Designing a minibinder against the N-acetyltransferase GCN5

The target is GCN5, with this sequence: MKNLNLLINKLYSKNHNEAYKTFLFLENESLKSNITYCFFDSFLEMIDNENSYIRTRGLLLISANAQWDIDNKIEINIDSILSHIVDKKPSVSRMFIKSIPNITKYKENLINRIKMELSNADISIYNNNMKPLVEKDINDTLSNIS

The starting binder has 68 residues: MKKFTKLEKEILAAIKKDYGDPSEPLYKLIDEIEGENPEQNMFVENILDEVDSEEEDQVKAIEAYFKQ

Modelled complex:
């Protein structure tokens, strides 16, 4: 637990290599066990950050903890979490949309809500460089979640 | 003025090498540069989000963005 607190803090590091390596380690551990689930509220705080990398790390750690979310914190915070399907930065949207199967695999009761948000996403706010990429990810993810 | 990081130089080099058809939309070229590090992809995509999609010479626009 003490070492995990230090790793959580490193997710905010201005050293990109340190922050990303820490994120990758924590994401991999979260997919294997519930060891990071006690930091779920910390991950929620990250998704409001002004930095797009920090928002993405938070969203992906939330998604990676979906199978461990016995407190239904994803459902409780679903409006805030799903608002990132159309994040201010389309790069965040792409990463989060691709992680959505990690949620729908274990949260059957959220599948219909998530499909609705994906189908109704207003991506017209993105420029012509990014809009086709987000649209592709939405369509691919919809195909993967029955 | 900001010096390009190693990552920024690698991205610019890949774009210049592969962006040889002016009729090809830049987003298709970038989508083909699939990095194994997702945050490197996000860095490129954040640049594409900042660059004017109507700019005729998007390589030059990306270079100008890096120099700021």
């Amino acid at each position: 637990m003490k070492n995990l607190n230090l790793l959580i803090n490193k997710l905010y590091s201005k050293n990109h290599n340190e922050a990303y390596k820490t994120f990758l380690f924590l994401e991999n551990e979260s997919l294997k066990s519930n060891i990071t689930y006690c930091f779920f509220d910390s991950f929620l705080e990250m998704i409001d950050n002004e930095n797009s990398y920090i928002r993405t790390r938070g969203l992906l750690l939330i998604s990676a903890n979906a199978q461990w979310d016995i407190d239904n914190k994803i459902e409780i915070n679903i409006d805030s979490i799903l608002s990132h399907i159309v994040d201010k930065k389309p790069s965040v949207s792409r990463m989060f949309i691709k992680s959505i199967p990690n949620i729908t695999k274990y949260k059957e009761n959220l599948i219909n809500r998530i499909k609705m948000e994906l189908s109704n996403a207003d991506i017209s706010i993105y420029n012509n460089n990014m809009k086709p990429l987000v649209e592709k990810d939405i369509n691919d993810t919809l195909s993967n979640i029955s | 003025m900001k010096k390009f990081t190693k990552l920024e130089k690698e991205i610019l080099a890949a774009i210049k090498k592969d962006y040889g058809d002016p009729s090809e939309p830049l987003y298709k070229l970038i989508d083909e540069i699939e990095g194994e590090n997702p945050e490197q992809n996000m860095f490129v995509e954040n640049i594409l989000d900042e660059v004017d999609s109507e700019e005729e010479d998007q390589v030059k626009a990306i270079e100008a963005y890096f120099k700021q």

The binder lays its third helix across a mostly helical site. Target residues S52, Y53, T56, S91 and M95 form the middle, with Y20 and R57 toward one end and K89 and the N127 to N129 loop toward the other. The target's R94, M130 and L133 line one flank. All structures and outcomes here come from computation, not laboratory measurement.

Each variant is made from, and compared with, the best design so far, called the working design. Mutations always refer to the binder.

1. Problem: True or false: E45L with I47L strengthens predicted binding. Solution: False; modelled binding gets weaker. In helix 3, E45 forms a salt bridge with target R94 and rests against target M130, while I47 has no lasting contact. Leucine cannot keep that bridge, but the variant has no reliable pose, and either mutation could be responsible.

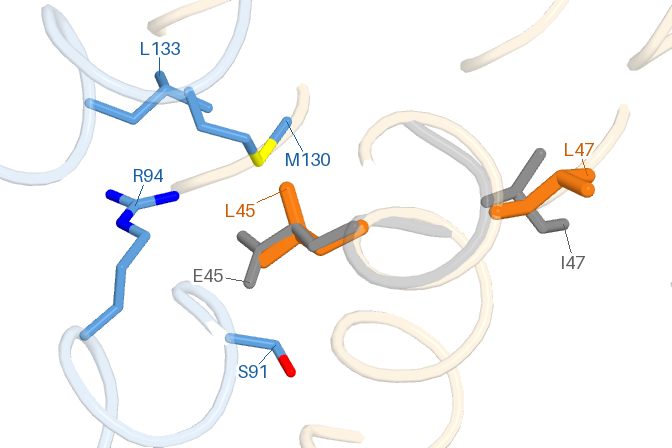
E45L and I47L are shown near target S91, R94 and M130, with old side chains gray, new ones orange and target residues blue. Only one of the repeated predictions is pictured each time, with dashes for its possible hydrogen bonds; the discussion ignores those that don't recur across predictions.

2. Problem: What does M42A do to the binder's predicted affinity? Solution: It lowers it sharply. M42 reaches from helix 3 into the middle of the site, touching target S52, Y53, T56, S91 and M95. Methionine is long and flexible enough to fit an uneven hollow. Alanine probably leaves that space empty, and the binder can no longer be placed with confidence.

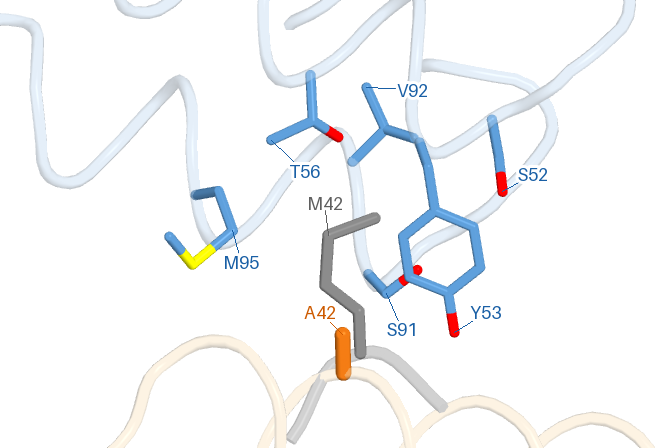
M42A is shown among target S52, Y53, T56, S91 and M95.

3. Problem: How does the variant with N46K and E54Q compare with the working design? Solution: Its predicted affinity falls far short. N46, in helix 3, hydrogen bonds to target S52 and S91 and lies against K89, while the binder's loop residue E54 hydrogen bonds to target N128. A long, positive lysine may fit poorly beside target K89, though the pose is uncertain and E54Q may contribute.

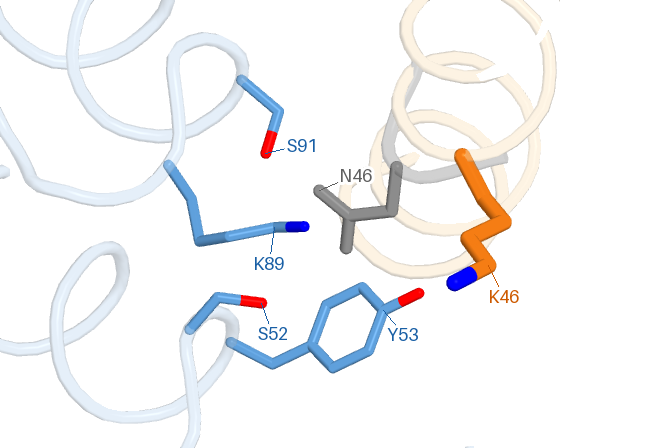
N46K is overlaid on the earlier pose beside target S52, Y53, K89 and S91.

4. Problem: True or false: E36Y with E39V improves computed binding. Solution: False; binding is predicted to weaken. E36 sits in a loop without a regular partner, but E39, in helix 3, lies against target Y20 and Y53 and pairs with R57. Valine has neither the charge nor the reach of glutamate, which is a plausible cause, although no dependable pose confirms it.

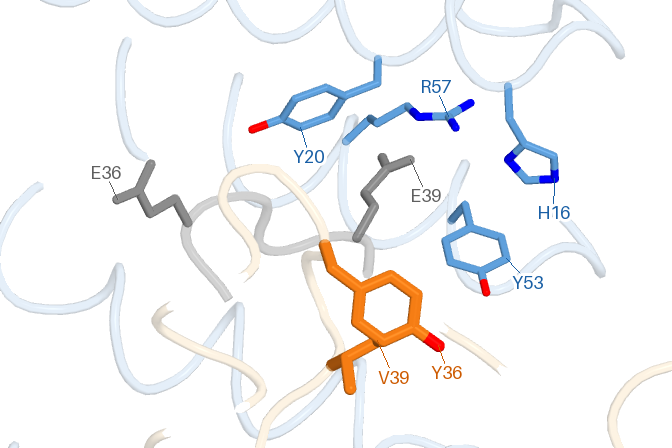
E39V and E36Y are overlaid on the earlier pose with target H16, Y20, Y53 and R57.

5. Problem: What do M42Q and E45K do to modelled affinity? Solution: They lower it greatly. Glutamine brings a polar amide to the central hollow that M42 fills, and lysine puts a positive charge where E45 pairs with target R94. Either could explain why this variant has no convincing placement.

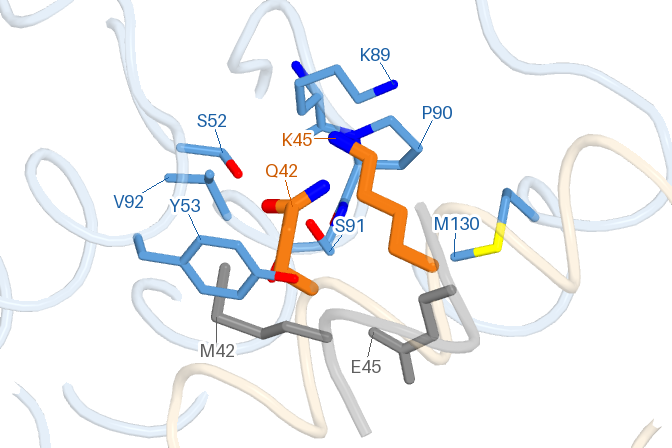
M42Q and E45K are overlaid on the earlier pose near target S52, Y53, S91 and M130.

6. Problem: How does a binder carrying Y27S and E45D measure up? Solution: It trails the working design in predicted affinity, and its pose is unclear. Y27, in helix 2, leans on target P132 and L133, a nonpolar patch that a small serine would struggle to cover. Aspartate keeps the charge at 45 but has less reach toward target R94 and M130. Both shortenings may matter.

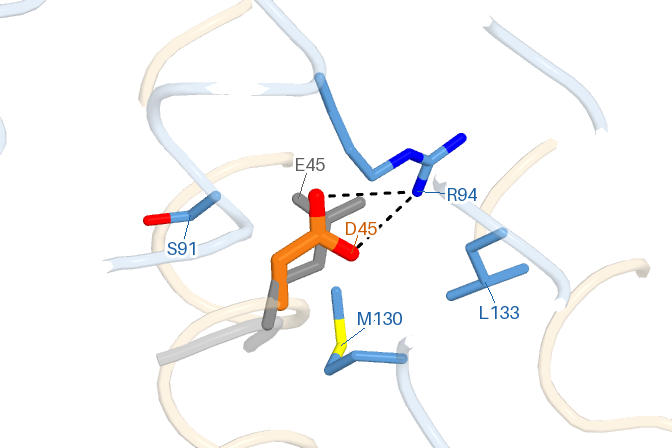
E45D is shown with target S91, R94, M130 and L133.

7. Problem: True or false: Y65F strengthens modelled binding. Solution: False; predicted binding is essentially unchanged. Position 65 lies in helix 4, and neither ring makes lasting contact with the target, so the lost hydroxyl probably matters little. The starting sequence remains the working design.

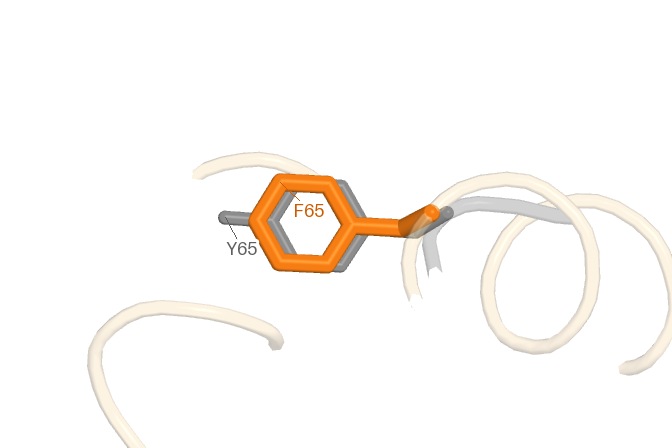
Y65F is shown with no target residue near enough to draw.

8. Problem: What do E45D and V51H do to expected affinity? Solution: They reduce it. The binder's loop residue V51 only grazes target N127 and N129, and a bulkier histidine might crowd them. Aspartate may also be too short to reproduce E45's contacts with target R94 and M130. With paired mutations and no trustworthy pose, the cause stays open.

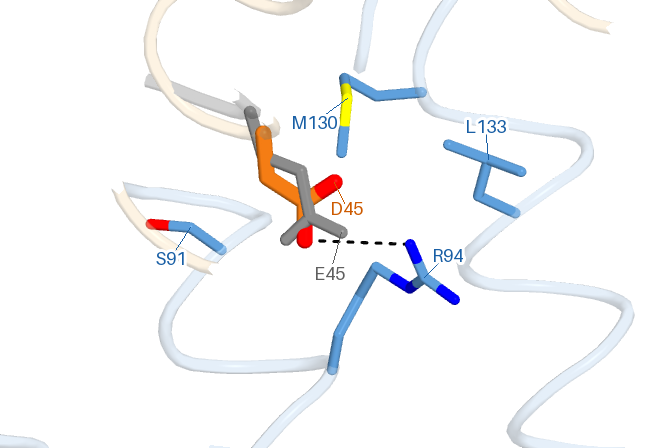
E45D appears beside target S91, R94, M130 and L133.

9. Problem: Where does the variant with E50A and S53T stand against the working design? Solution: It falls short in computed affinity. E50, at the end of helix 3, forms a salt bridge with target K89, and S53, in the following loop, touches target N127 and N128. Losing the charge or adding a branched side chain could unsettle this end of the interface, but the new arrangement is uncertain.

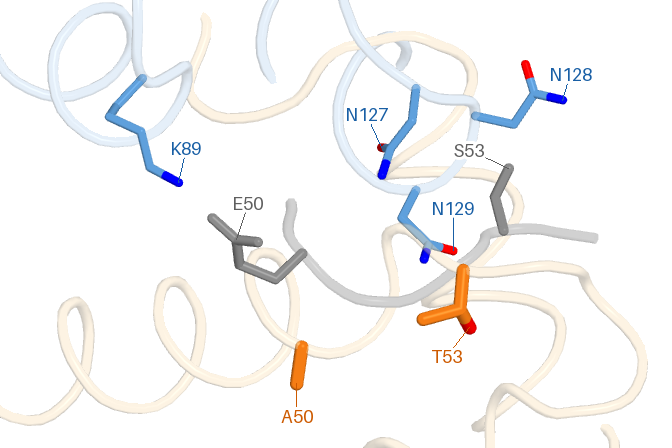
S53T and E50A are overlaid on the earlier pose by target K89, N127, N128 and N129.

10. Problem: True or false: I30S with I33L strengthens predicted binding. Solution: True; modelled binding improves, and both mutations enter the working design. Neither helix 2 position holds a steady target contact before or after, so the effect is probably indirect, perhaps a shift in how the helices settle. Binder Y27 gains a hydrogen bond to the backbone of target N129, binder E39 meets target H16, and binder F43 gains a backbone hydrogen bond with target Y53. Meanwhile, binder Y27, D31 and N37 lose contact with target P132, L133 and Y20, respectively.

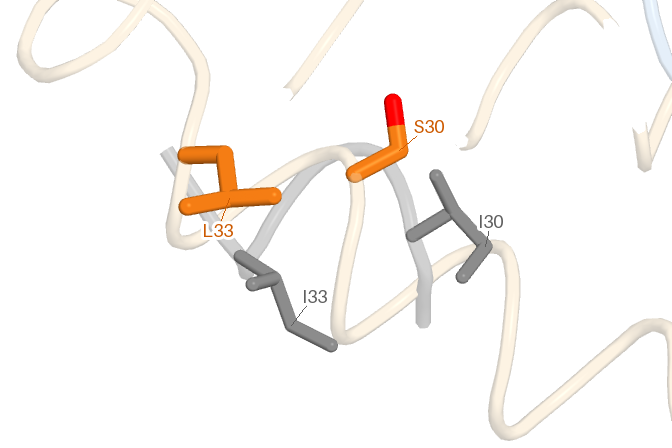
I30S and I33L are shown with no target residue close enough to draw.

11. Problem: What do F43A and D49P do to predicted affinity? Solution: They cut it steeply, leaving no reliable pose. Both sit in helix 3, where F43 has its backbone bond with target Y53. D49 pairs with target K89, touches P90 and makes a backbone hydrogen bond with N127. Proline removes the charge and may distort the helix, while losing the F43 ring could loosen the binder's fold.

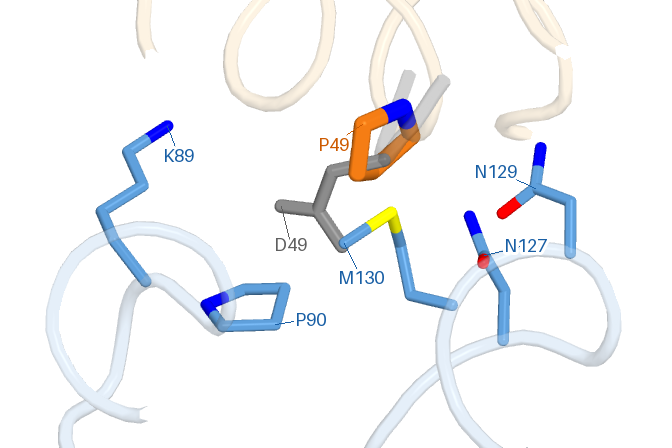
D49P is shown with target K89, P90, N127 and M130.

12. Problem: How does the combination of E34S and E45K compare with the working design? Solution: It is predicted to bind far more weakly. In the working design, loop residue E34 forms salt bridges with target R94 and K98, and E45 also pairs with R94. Removing both acids and adding a lysine plausibly turns attraction into repulsion, though no clear pose emerges to show it.

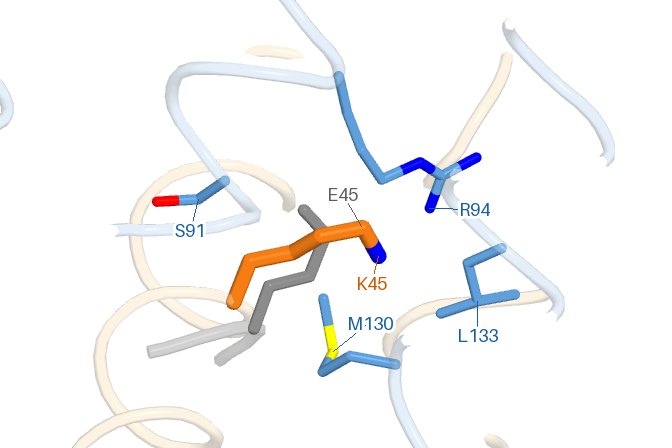
E45K is shown near target S91, R94, M130 and L133.

13. Problem: True or false: E45L alone strengthens computed binding. Solution: False; predicted binding weakens. Leucine keeps the contact with target M130 and adds S91, but gives up the R94 salt bridge. Binder D49 gains a hydrogen bond to target N127 and contact with M130, while hydrogen bonds from binder N46 to target S52 and from binder L48 to target N127 disappear. In this setting, the gains apparently fail to cover the losses.

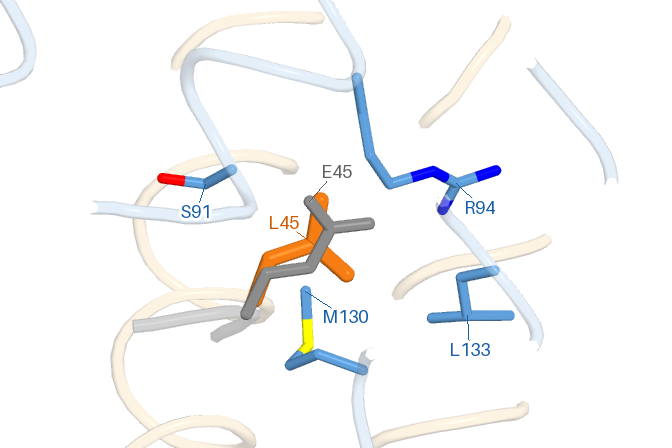
E45L is shown beside target S91, R94, M130 and L133.

14. Problem: What does P38I do to modelled affinity? Solution: It raises it, and the mutation is carried forward. At the start of helix 3, P38 touches only target M95 in the working design. Isoleucine keeps that contact and adds both packing and a backbone hydrogen bond with target Y20, which binder N37 also touches again. A larger nonpolar side chain seems to suit this patch, enough to offset the lost links from binder E34, F43 and N46 to target R94, Y53 and S52, respectively.

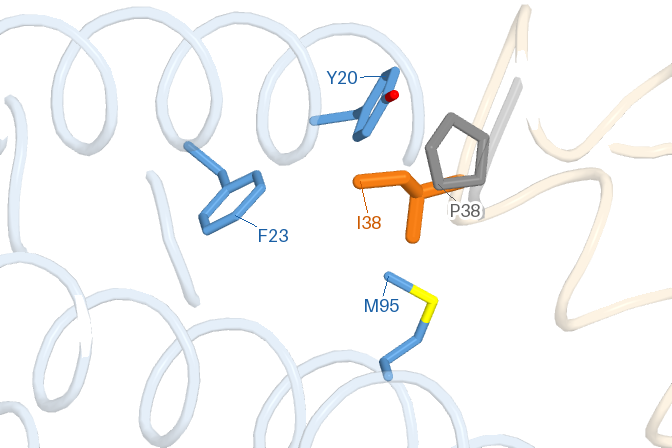
P38I is shown with target Y20, F23 and M95.

15. Problem: How does a variant with M42G and D49F fare against the working design? Solution: Its expected affinity is far lower, and its placement is unresolved. Glycine removes the side chain that fills the central hollow and tends to destabilize helices. Phenylalanine puts a bulky, uncharged ring where D49 pairs with target K89. Both could hurt.

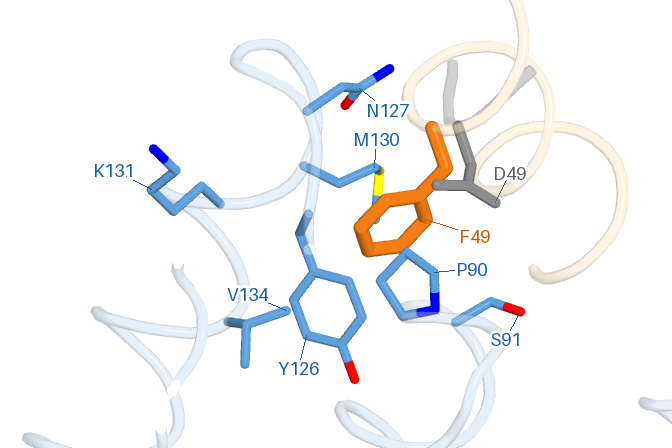
D49F is overlaid on the earlier pose near target P90, Y126, N127 and M130.

16. Problem: True or false: D49L improves predicted binding. Solution: False; computed binding gets much weaker, with no dependable pose. Leucine suits a helix, so backbone distortion is an unlikely explanation. More probably, the spot between target K89 and N127 calls for aspartate's compact, charged side chain.

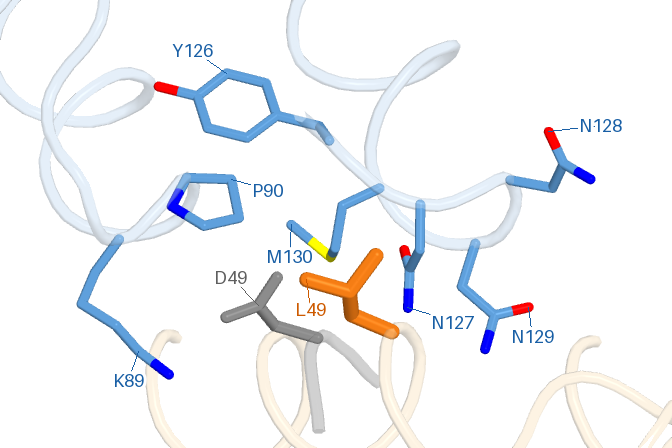
D49L is overlaid on the earlier pose among target K89, P90, N127 and M130.

17. Problem: What do E39Q and S53T do to computed affinity? Solution: They lower it. Glutamine stays against target H16, Y20 and Y53, but the salt bridge with R57 becomes a hydrogen bond. Binder S53 only brushes target N128 and N129, and threonine makes no lasting contact. Elsewhere, binder F4 loses target H16 and Y53, while binder E34 regains target R94. The missing charge at 39 is a reasonable suspect, though it is not tested alone.

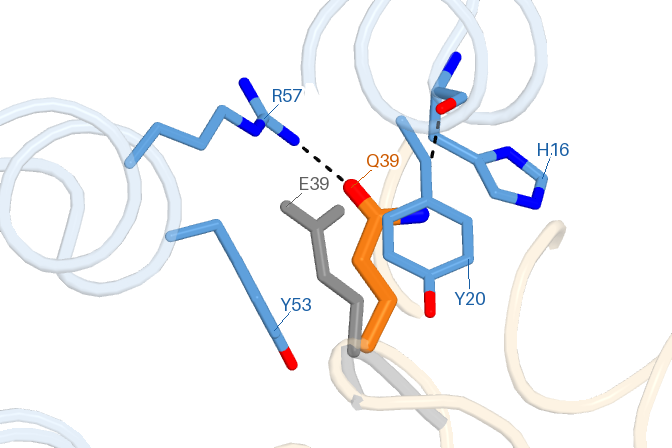
E39Q is shown with target H16, Y20, Y53 and R57.

18. Problem: How does the variant with E45L and I47T compare with the working design? Solution: It comes out ahead in predicted affinity, and both mutations are kept. L45 gives up the salt bridge but lies against target S91, R94 and M130, while position 47 still has no steady contact. Binder D49 gains a hydrogen bond to target N127 and contact with M130. Backbone hydrogen bonds are lost from binder L48 to target N127 and N129, and from binder V51 to target N129. Since E45L fares worse in variants 1 and 13, its value may depend on T47, I38 or both; the contacts do not settle which.

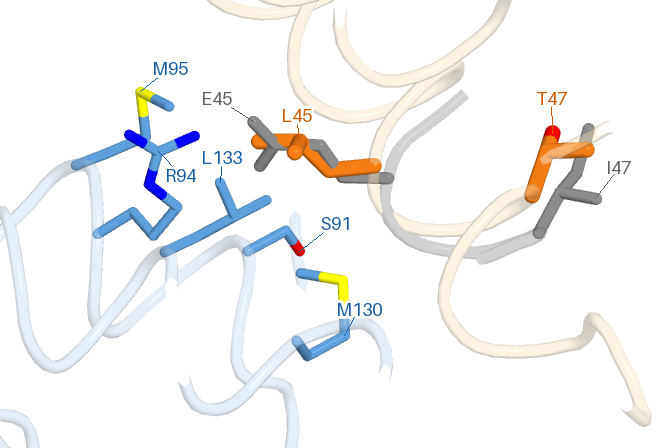
E45L and I47T are shown with target S91, R94, M95, M130 and L133.

The best design overall carries I30S, I33L, P38I, E45L and I47T. It has a confidently modelled interface and is predicted to bind far better than the starting design.

Its sequence is: MKKFTKLEKEILAAIKKDYGDPSEPLYKLSDELEGENIEQNMFVLNTLDEVDSEEEDQVKAIEAYFKQ

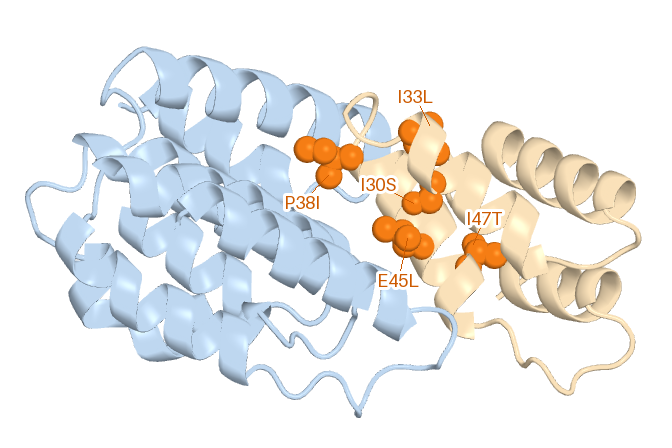
The final complex is shown with the target pale blue, the binder pale orange and side chains that differ from the start as orange spheres.

What does this target want from a binder? The predictions favor an interface carried by helix 3, with a nonpolar center and acids at either end. Single mutations give the clearest evidence: a long methionine at 42 for the central hollow, an aspartate at 49 beside target K89 and N127, and an isoleucine at 38 against target Y20 and M95.

Paired mutations suggest, less firmly, keeping glutamate at 39 for target R57, a small hydrogen bonding asparagine at 46 for target S91, tyrosine at 27 for target N129 and L133, and an acid at 34 for target K98. Position 45 depends on its surroundings, with leucine favored over glutamate only in the variant that also has I38 and T47. Residues without target contacts, such as the pair at 30 and 33, can matter too.

The predictions argue against shrinking M42 or replacing D49 with a nonpolar residue. With less certainty, they also favor avoiding a polar side chain at 42, aspartate at 45, and lysine at 45 or 46, where the target already presents the positive charges of R94 and K89.